Designing a Minibinder Against HypA

A phenylalanine sits on a helix of the hydrogenase maturation factor HypA, with alanines, an isoleucine and acidic residues for neighbors. HypA is the target here, and an 88-residue minibinder is edited against it in rounds, each starting from the best version so far, the working design. All structures and binding outcomes are computed, and none has been tested by experiment.

Target sequence: MHELSIAHQLVELAVENADRMGLRRVTALHVRVGALSGVVQEALRFAYDIAAAGTAVEGARLIIEDVPVVIYCPACRAERSLPAPVPARCPVCGTPSGDVRAGRELELYALEGEADEEGNR

Starting binder sequence: SREEAERELEAKTKLKRRMLLFFQFRLERAEDEEARAYWRREIRELREVLENAPDKSQAELLEIFKEFVREADEFLDRKEREEAARNQ

Backbone model:
Amino acid sequence: MHELSIAHQLVELAVENADRMGLRRVTALHVRVGALSGVVQEALRFAYDIAAAGTAVEGARLIIEDVPVVIYCPACRAERSLPAPVPARCPVCGTPSGDVRAGRELELYALEGEADEEGNR
Amino acid sequence: SREEAERELEAKTKLKRRMLLFFQFRLERAEDEEARAYWRREIRELREVLENAPDKSQAELLEIFKEFVREADEFLDRKEREEAARNQ
């Protein structure tokens, strides 16, 4: 658990990217959070509000995209999206799998904001 | 102006509430009585500090909060190590 440290890192990255993009105002941060990231999303939202206070992204919405666990099922020879992060079993045939293809994400992937100039993108 | 002062007070009040909720969610998710007792104590201590800090800026409140979070992170790291040792 390190939601405040994660929130500070996300805010820092957002401020840096907003500067590079020439955004006058940031209105939203888009973050992918995988079911296996170990992040408690409600704690992250509170930590984000705290970390963003007094920064250039204060007031910007935190938009979290949930990323489900995806495993490779060797019996089905297919990727399977799990309805819950555990147990890691194929939801079709029940075969256990440790071959995780998605679900560990923790990344800022987009910003929304008001630009100073069109050419800054 | 009076409007700016009122907005600053509202922002600080909201920040203090979020700081307490950060630990309240931890209490709600605690899986054993040691953890619940720890979070109750953290919440009580943080609330007392926040009530006794009417003149502190948001930046000063954040620095206080960071110390509480640092201690909480150490507690959680210890609990994770203890759980890992039991599962070997």

Round 1 changes binder aspartate 55 to asparagine, in a loop, and glutamate 71 to valine, in helix 3. Neither has assignable contacts, because the starting design cannot be placed reliably on HypA. The edits leave predicted binding about the same. The placement remains uncertain, and the starting design is retained.

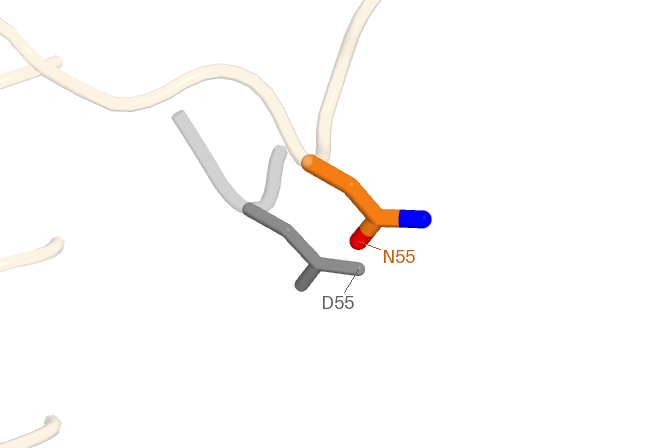
Aspartate 55 to asparagine, with the old side chain gray and the new one orange; target residues are blue in close-ups, but none is near enough to appear here. The close-ups each come from a single predicted structure, whose polar contacts are dashed; the discussion ignores those that don't recur across predictions.

Round 2 changes phenylalanine 22 to methionine in binder helix 1, again with no known prior contacts. The variant is modeled as a far better binder and becomes the working design. Met22 rests against target Met1, Phe46, Ala47 and Ile50. A flexible, unbranched side chain probably fits this nonpolar patch better than a rigid ring.

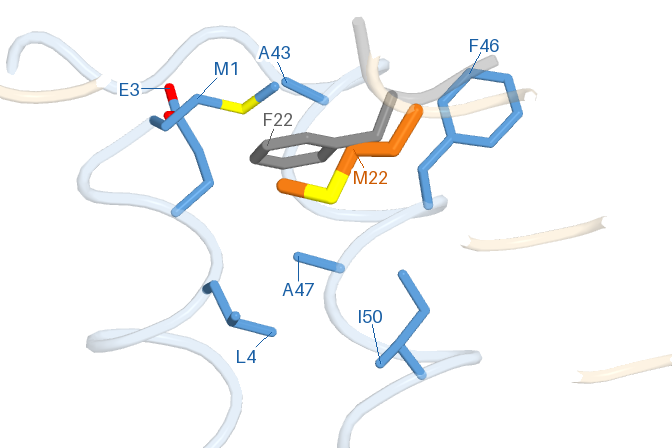
Phenylalanine 22 to methionine, with target Met1, Phe46, Ala47 and Ile50.

Round 3 changes arginine 18 to leucine and leucine 21 to glycine, both in helix 1. Arg18 forms a salt bridge with target Asp49, and Leu21 lies against target Phe46. The pair is predicted to enhance affinity and is carried forward. Leu18 meets target Asp49 and Ile50, Gly21 only grazes Phe46, and binder Met22 loses contact with Ala47 and Ile50. Nonpolar contact at 18 or less crowding at 21 could explain the gain.

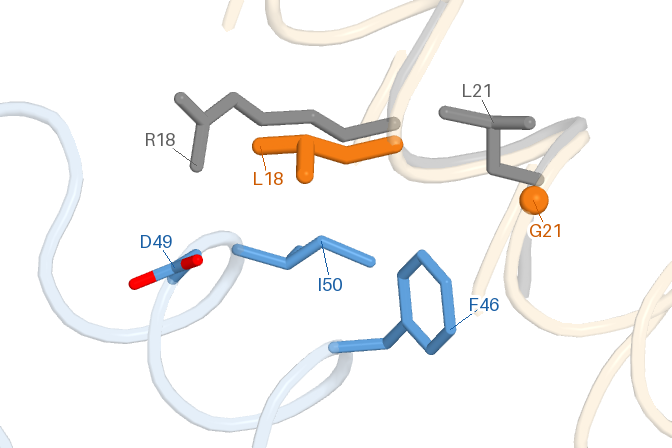
Arginine 18 to leucine and leucine 21 to glycine, with target Phe46, Asp49 and Ile50.

Round 4 changes leucine 18 to histidine and, in helix 3, phenylalanine 65 to tyrosine and aspartate 77 to lysine. On the target, Leu18 contacts Asp49 and Ile50, Phe65 contacts Leu4 and Ile50, and Asp77 brushes Met1 and His2. The variant is dropped, with far worse binding expected. It has no dependable placement. Polar groups near Ile50 may be costly, though the charge reversal could also matter.

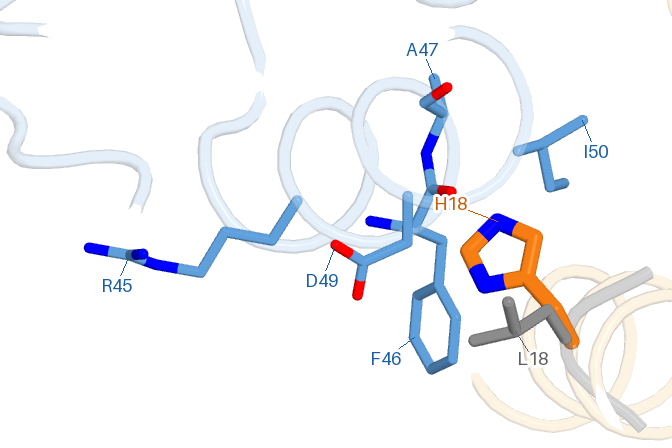
Leucine 18 to histidine, laid onto the earlier design's pose, with target Phe46, Asp49 and Ile50.

Round 5 changes aspartate 73 to proline in helix 3, where the aspartate lies against target His2. What follows is a large predicted impairment, and the binding arrangement becomes uncertain. Proline lacks a backbone amide hydrogen and may distort the helix, besides removing the aspartate's contact.

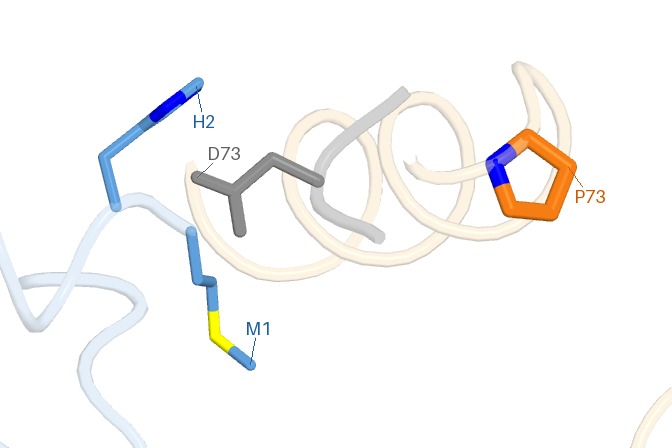
Aspartate 73 to proline, laid onto the earlier design's pose, with target Met1 and His2.

Round 6 changes valine 69 to serine in helix 3, where the valine presses on target Leu4. The edit makes the modeled binder stickier toward HypA and is kept. Ser69 only skims target Met1 and Leu4, but binder Met19 now reaches Ile50, Met22 regains Ala47, and Asp73 hydrogen-bonds to the backbone of His2. The smaller side chain may let its neighbors settle closer.

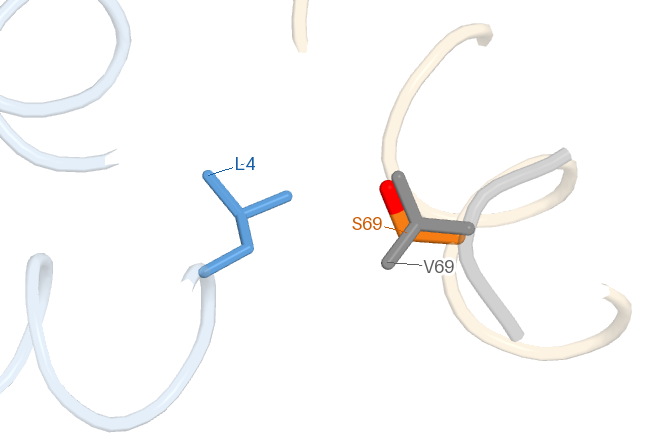
Valine 69 to serine, with target Leu4.

Round 7 changes leucine 18 to arginine and methionine 22 to phenylalanine. Leu18 touches target Asp49 and Ile50, while Met22 touches Met1, Phe46 and Ala47. In the model, the variant behaves as a severely compromised binder. Arg18 recovers its salt bridge but leaves Ile50, Phe22 keeps only Phe46 and Ala47, and binder Asp73 loses its backbone hydrogen bonds to Met1 and His2. The ring may dislodge the target's amino terminus, although this round cannot separate the edits.

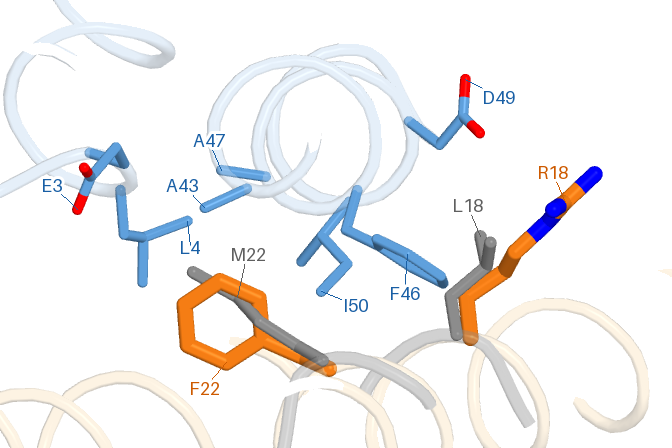
Methionine 22 to phenylalanine and leucine 18 to arginine, with target Phe46, Ala47, Asp49 and Ile50.

Round 8 changes methionine 22 to phenylalanine and leucine 61 to isoleucine. Met22 has the same partners, and Leu61, in helix 3, has no consistent target contact. Computed affinity falls sharply, and no reliable complex emerges. Suspicion falls on Phe22, the edit shared with the previous round.

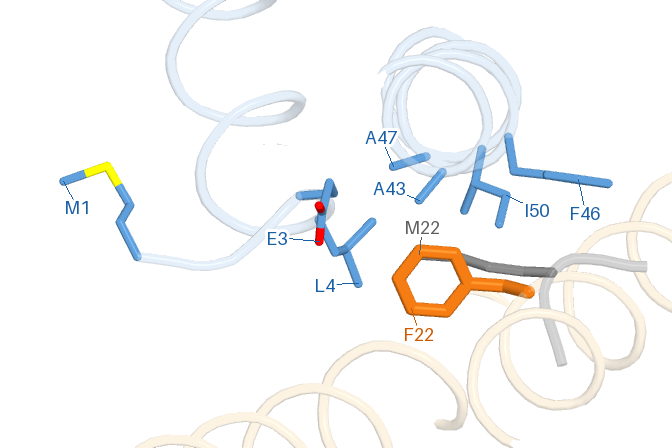
Methionine 22 to phenylalanine, with target Met1, Phe46, Ala47 and Ile50.

Round 9 changes phenylalanine 25 to threonine in helix 1 and alanine 72 to isoleucine in helix 3. Phe25 spans target Val40, Glu42, Ala43 and Phe46, and Ala72 meets target Met1. The variant is discarded, as its predicted binding is far worse. Its position is unresolved, so lost aromatic surface and crowding at Met1 both remain possible causes.

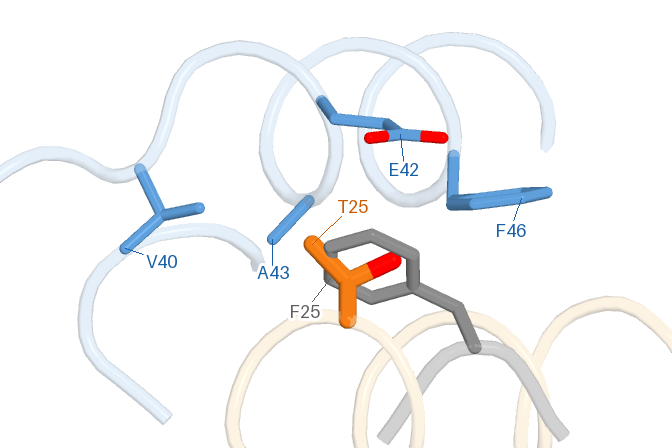
Phenylalanine 25 to threonine, with target Val40, Glu42, Ala43 and Phe46.

Round 10 changes phenylalanine 25 to valine, over that same patch, and leucine 62 to glutamate, in helix 3 against target His8. The result is a large loss of modeled binding. Val25 misses Val40, Glu62 only brushes target Ile50, and binder Lys66 leaves His8. Binder Glu28 also approaches the like-charged target Glu42. These costs apparently outweigh new contacts from binder Leu18 to Phe46 and Met22 to Leu4.

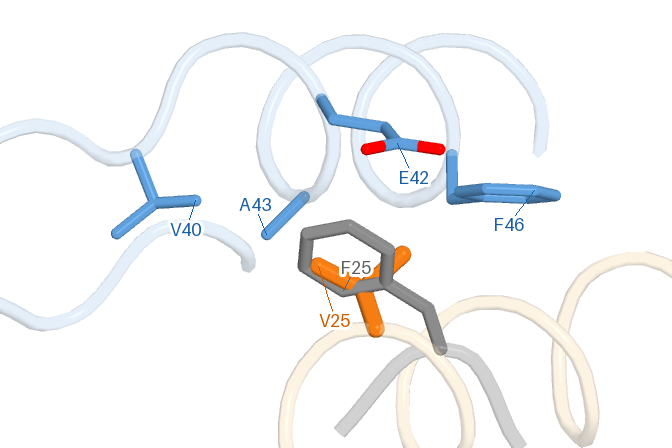
Phenylalanine 25 to valine, with target Val40, Glu42, Ala43 and Phe46.

Round 11 changes methionine 22 to phenylalanine alone, at its contact with target Met1, Phe46 and Ala47. The edit renders the binder far less sticky in the prediction, with no trustworthy placement. This substitution is therefore sufficient for a large loss, probably because the ring cannot adapt to the space methionine fills.

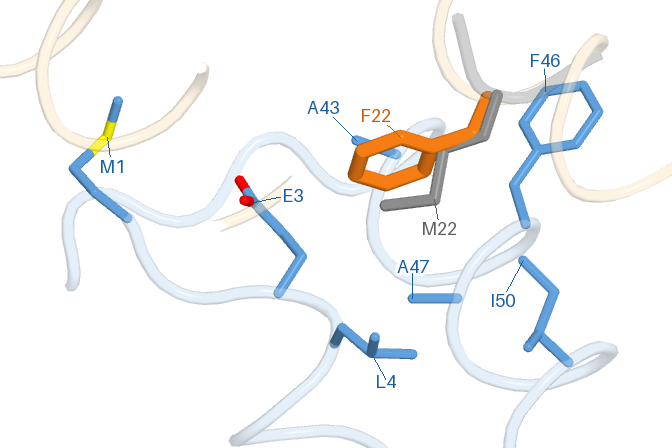
Methionine 22 to phenylalanine, with target Met1, Leu4, Phe46 and Ala47.

Round 12 changes leucine 62 to valine and lysine 66 to glutamate, both in helix 3 against target His8. The variant is modeled as a much poorer binder and has no settled arrangement. A new negative charge may be unwelcome near this acidic site, but neither edit is isolated.

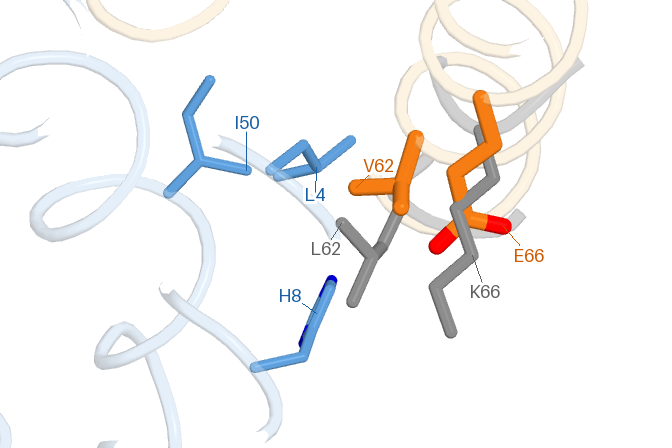
Lysine 66 to glutamate and leucine 62 to valine, with target Leu4, His8 and Ile50.

Round 13 changes arginine 26 to methionine, in helix 1, and aspartate 73 to methionine. Arg26 forms a salt bridge with target Glu3, and Asp73 hydrogen-bonds to the backbone of target Met1 and His2. The pair is predicted to lower affinity greatly, and the complex is poorly defined. Methionine can replace neither polar interaction, which plausibly explains the loss.

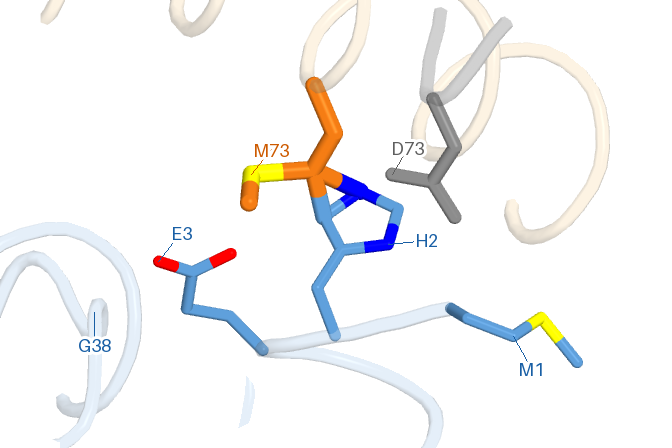
Aspartate 73 to methionine, with target Met1, His2 and Glu3.

Round 14 changes arginine 26 to leucine, lysine 66 to histidine and aspartate 73 to leucine. The old residues engage target Glu3, His8 and the Met1–His2 pair, respectively. This variant is set aside, with far weaker binding expected. It cannot be positioned with confidence, perhaps because the same polar links are missing.

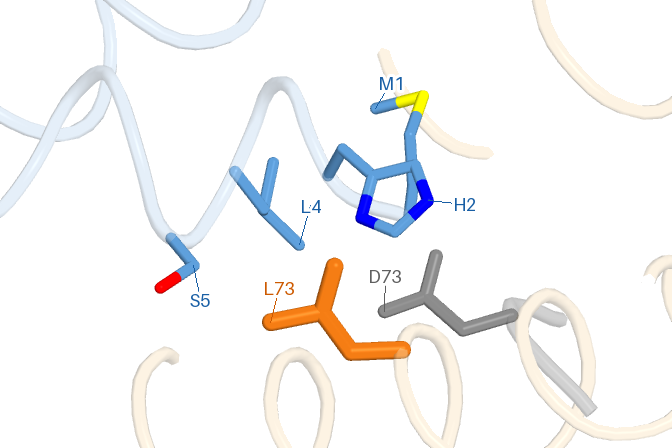
Aspartate 73 to leucine, with target Met1, His2, Leu4 and Ser5.

Round 15 changes glycine 21 to glutamate, where the glycine scarcely meets target Phe46. Predicted binding is impaired. Glu21 does lie against Phe46, but added contact need not help: a carboxylate probably gives up favorable contact with water to sit beside a nonpolar ring.

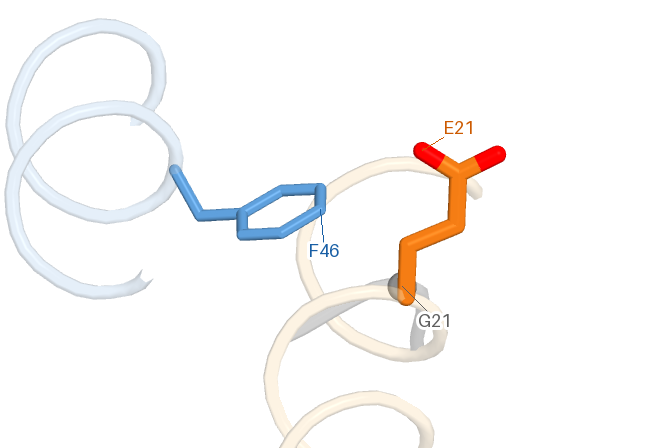
Glycine 21 to glutamate, with target Phe46.

Round 16 changes phenylalanine 25 to histidine, lysine 66 to glutamine and aspartate 73 to leucine. On the target, Phe25 covers Val40, Glu42, Ala43 and Phe46, Lys66 meets His8, and Asp73 holds Met1 and His2. The computed result is a greatly weakened binder without a clear placement. Several contact regions change together, so the loss cannot be assigned to one.

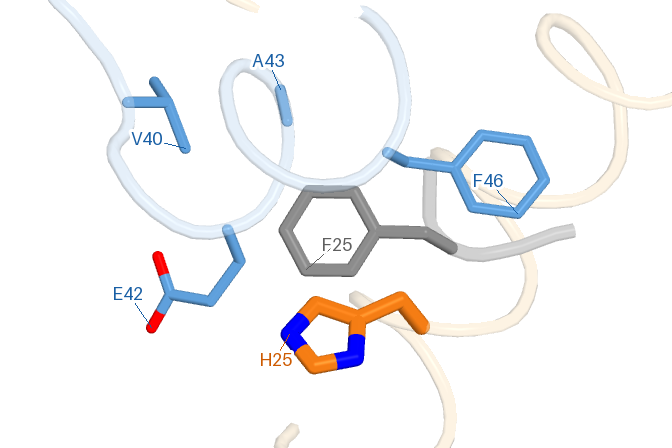
Phenylalanine 25 to histidine, with target Val40, Glu42, Ala43 and Phe46.

Round 17 changes glutamine 24 to glutamate in helix 1, and glutamine 58 to arginine and leucine 62 to valine in helix 3. Gln24 has no regular partner, Gln58 grazes target Ala53, and Leu62 rests on target His8. The combination is predicted to enhance affinity and becomes the working design. Binder Arg58 forms a salt bridge with target Glu58, Val62 lightly touches His8 and Ile50, and binder Ser69 settles against Leu4. Glu24 still lacks a partner. The salt bridge is a plausible contributor, though it is not tested alone. Because Val62 is tolerated here, Glu66 becomes the likelier cause of the loss in round 12.

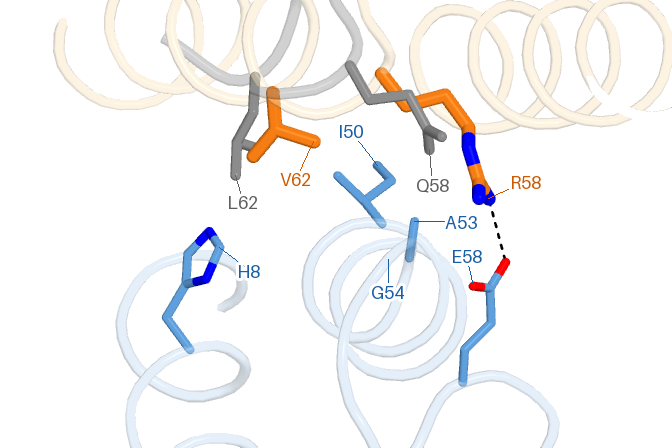
Glutamine 58 to arginine and leucine 62 to valine, with target His8, Ile50, Ala53 and Glu58.

This working design is the best overall, with a confidently modeled interface and far better predicted binding than the start. Its retained edits give Leu18, Gly21, Met22, Glu24, Arg58, Val62 and Ser69.

Final binder sequence: SREEAERELEAKTKLKRLMLGMFEFRLERAEDEEARAYWRREIRELREVLENAPDKSRAELVEIFKEFSREADEFLDRKEREEAARNQ

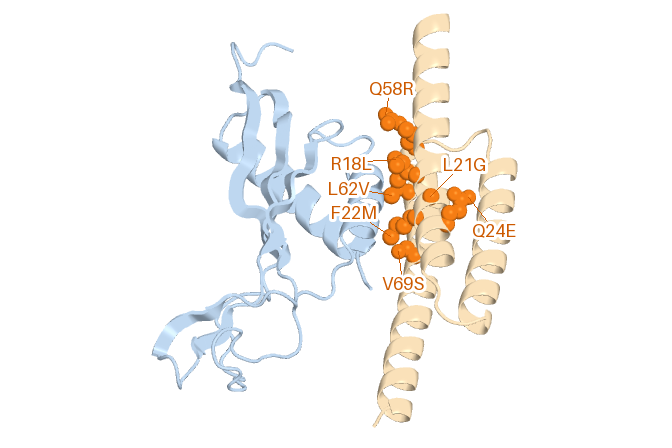
The final complex, with HypA pale blue, the binder pale orange, and side chains that differ from the start as orange spheres.

The predictions favor a nonpolar binder face over target Phe46, Ala47 and Ile50. Flexible methionine at 22 has the clearest support. Leu15, Leu18, Met19 and Phe65 gather around target Ile50, while the broad ring of Phe25 reaches from Val40 to Phe46. Small residues suit the nearby positions, with serine preferred to valine at 69 and glycine to glutamate at 21.

Around this core, the favored design pairs binder Arg26 and Arg58 with target Glu3 and Glu58, lays Lys66 against target His8, and places Asp73 and Asp77 beside target His2. Support for these choices, as for Phe25, comes mostly from combined edits. The predictions argue against phenylalanine at 22, glutamate at 21 and proline at 73 and, less directly, against shrinking residue 25, making 66 acidic, or replacing the charges at 26 and 73 with nonpolar side chains.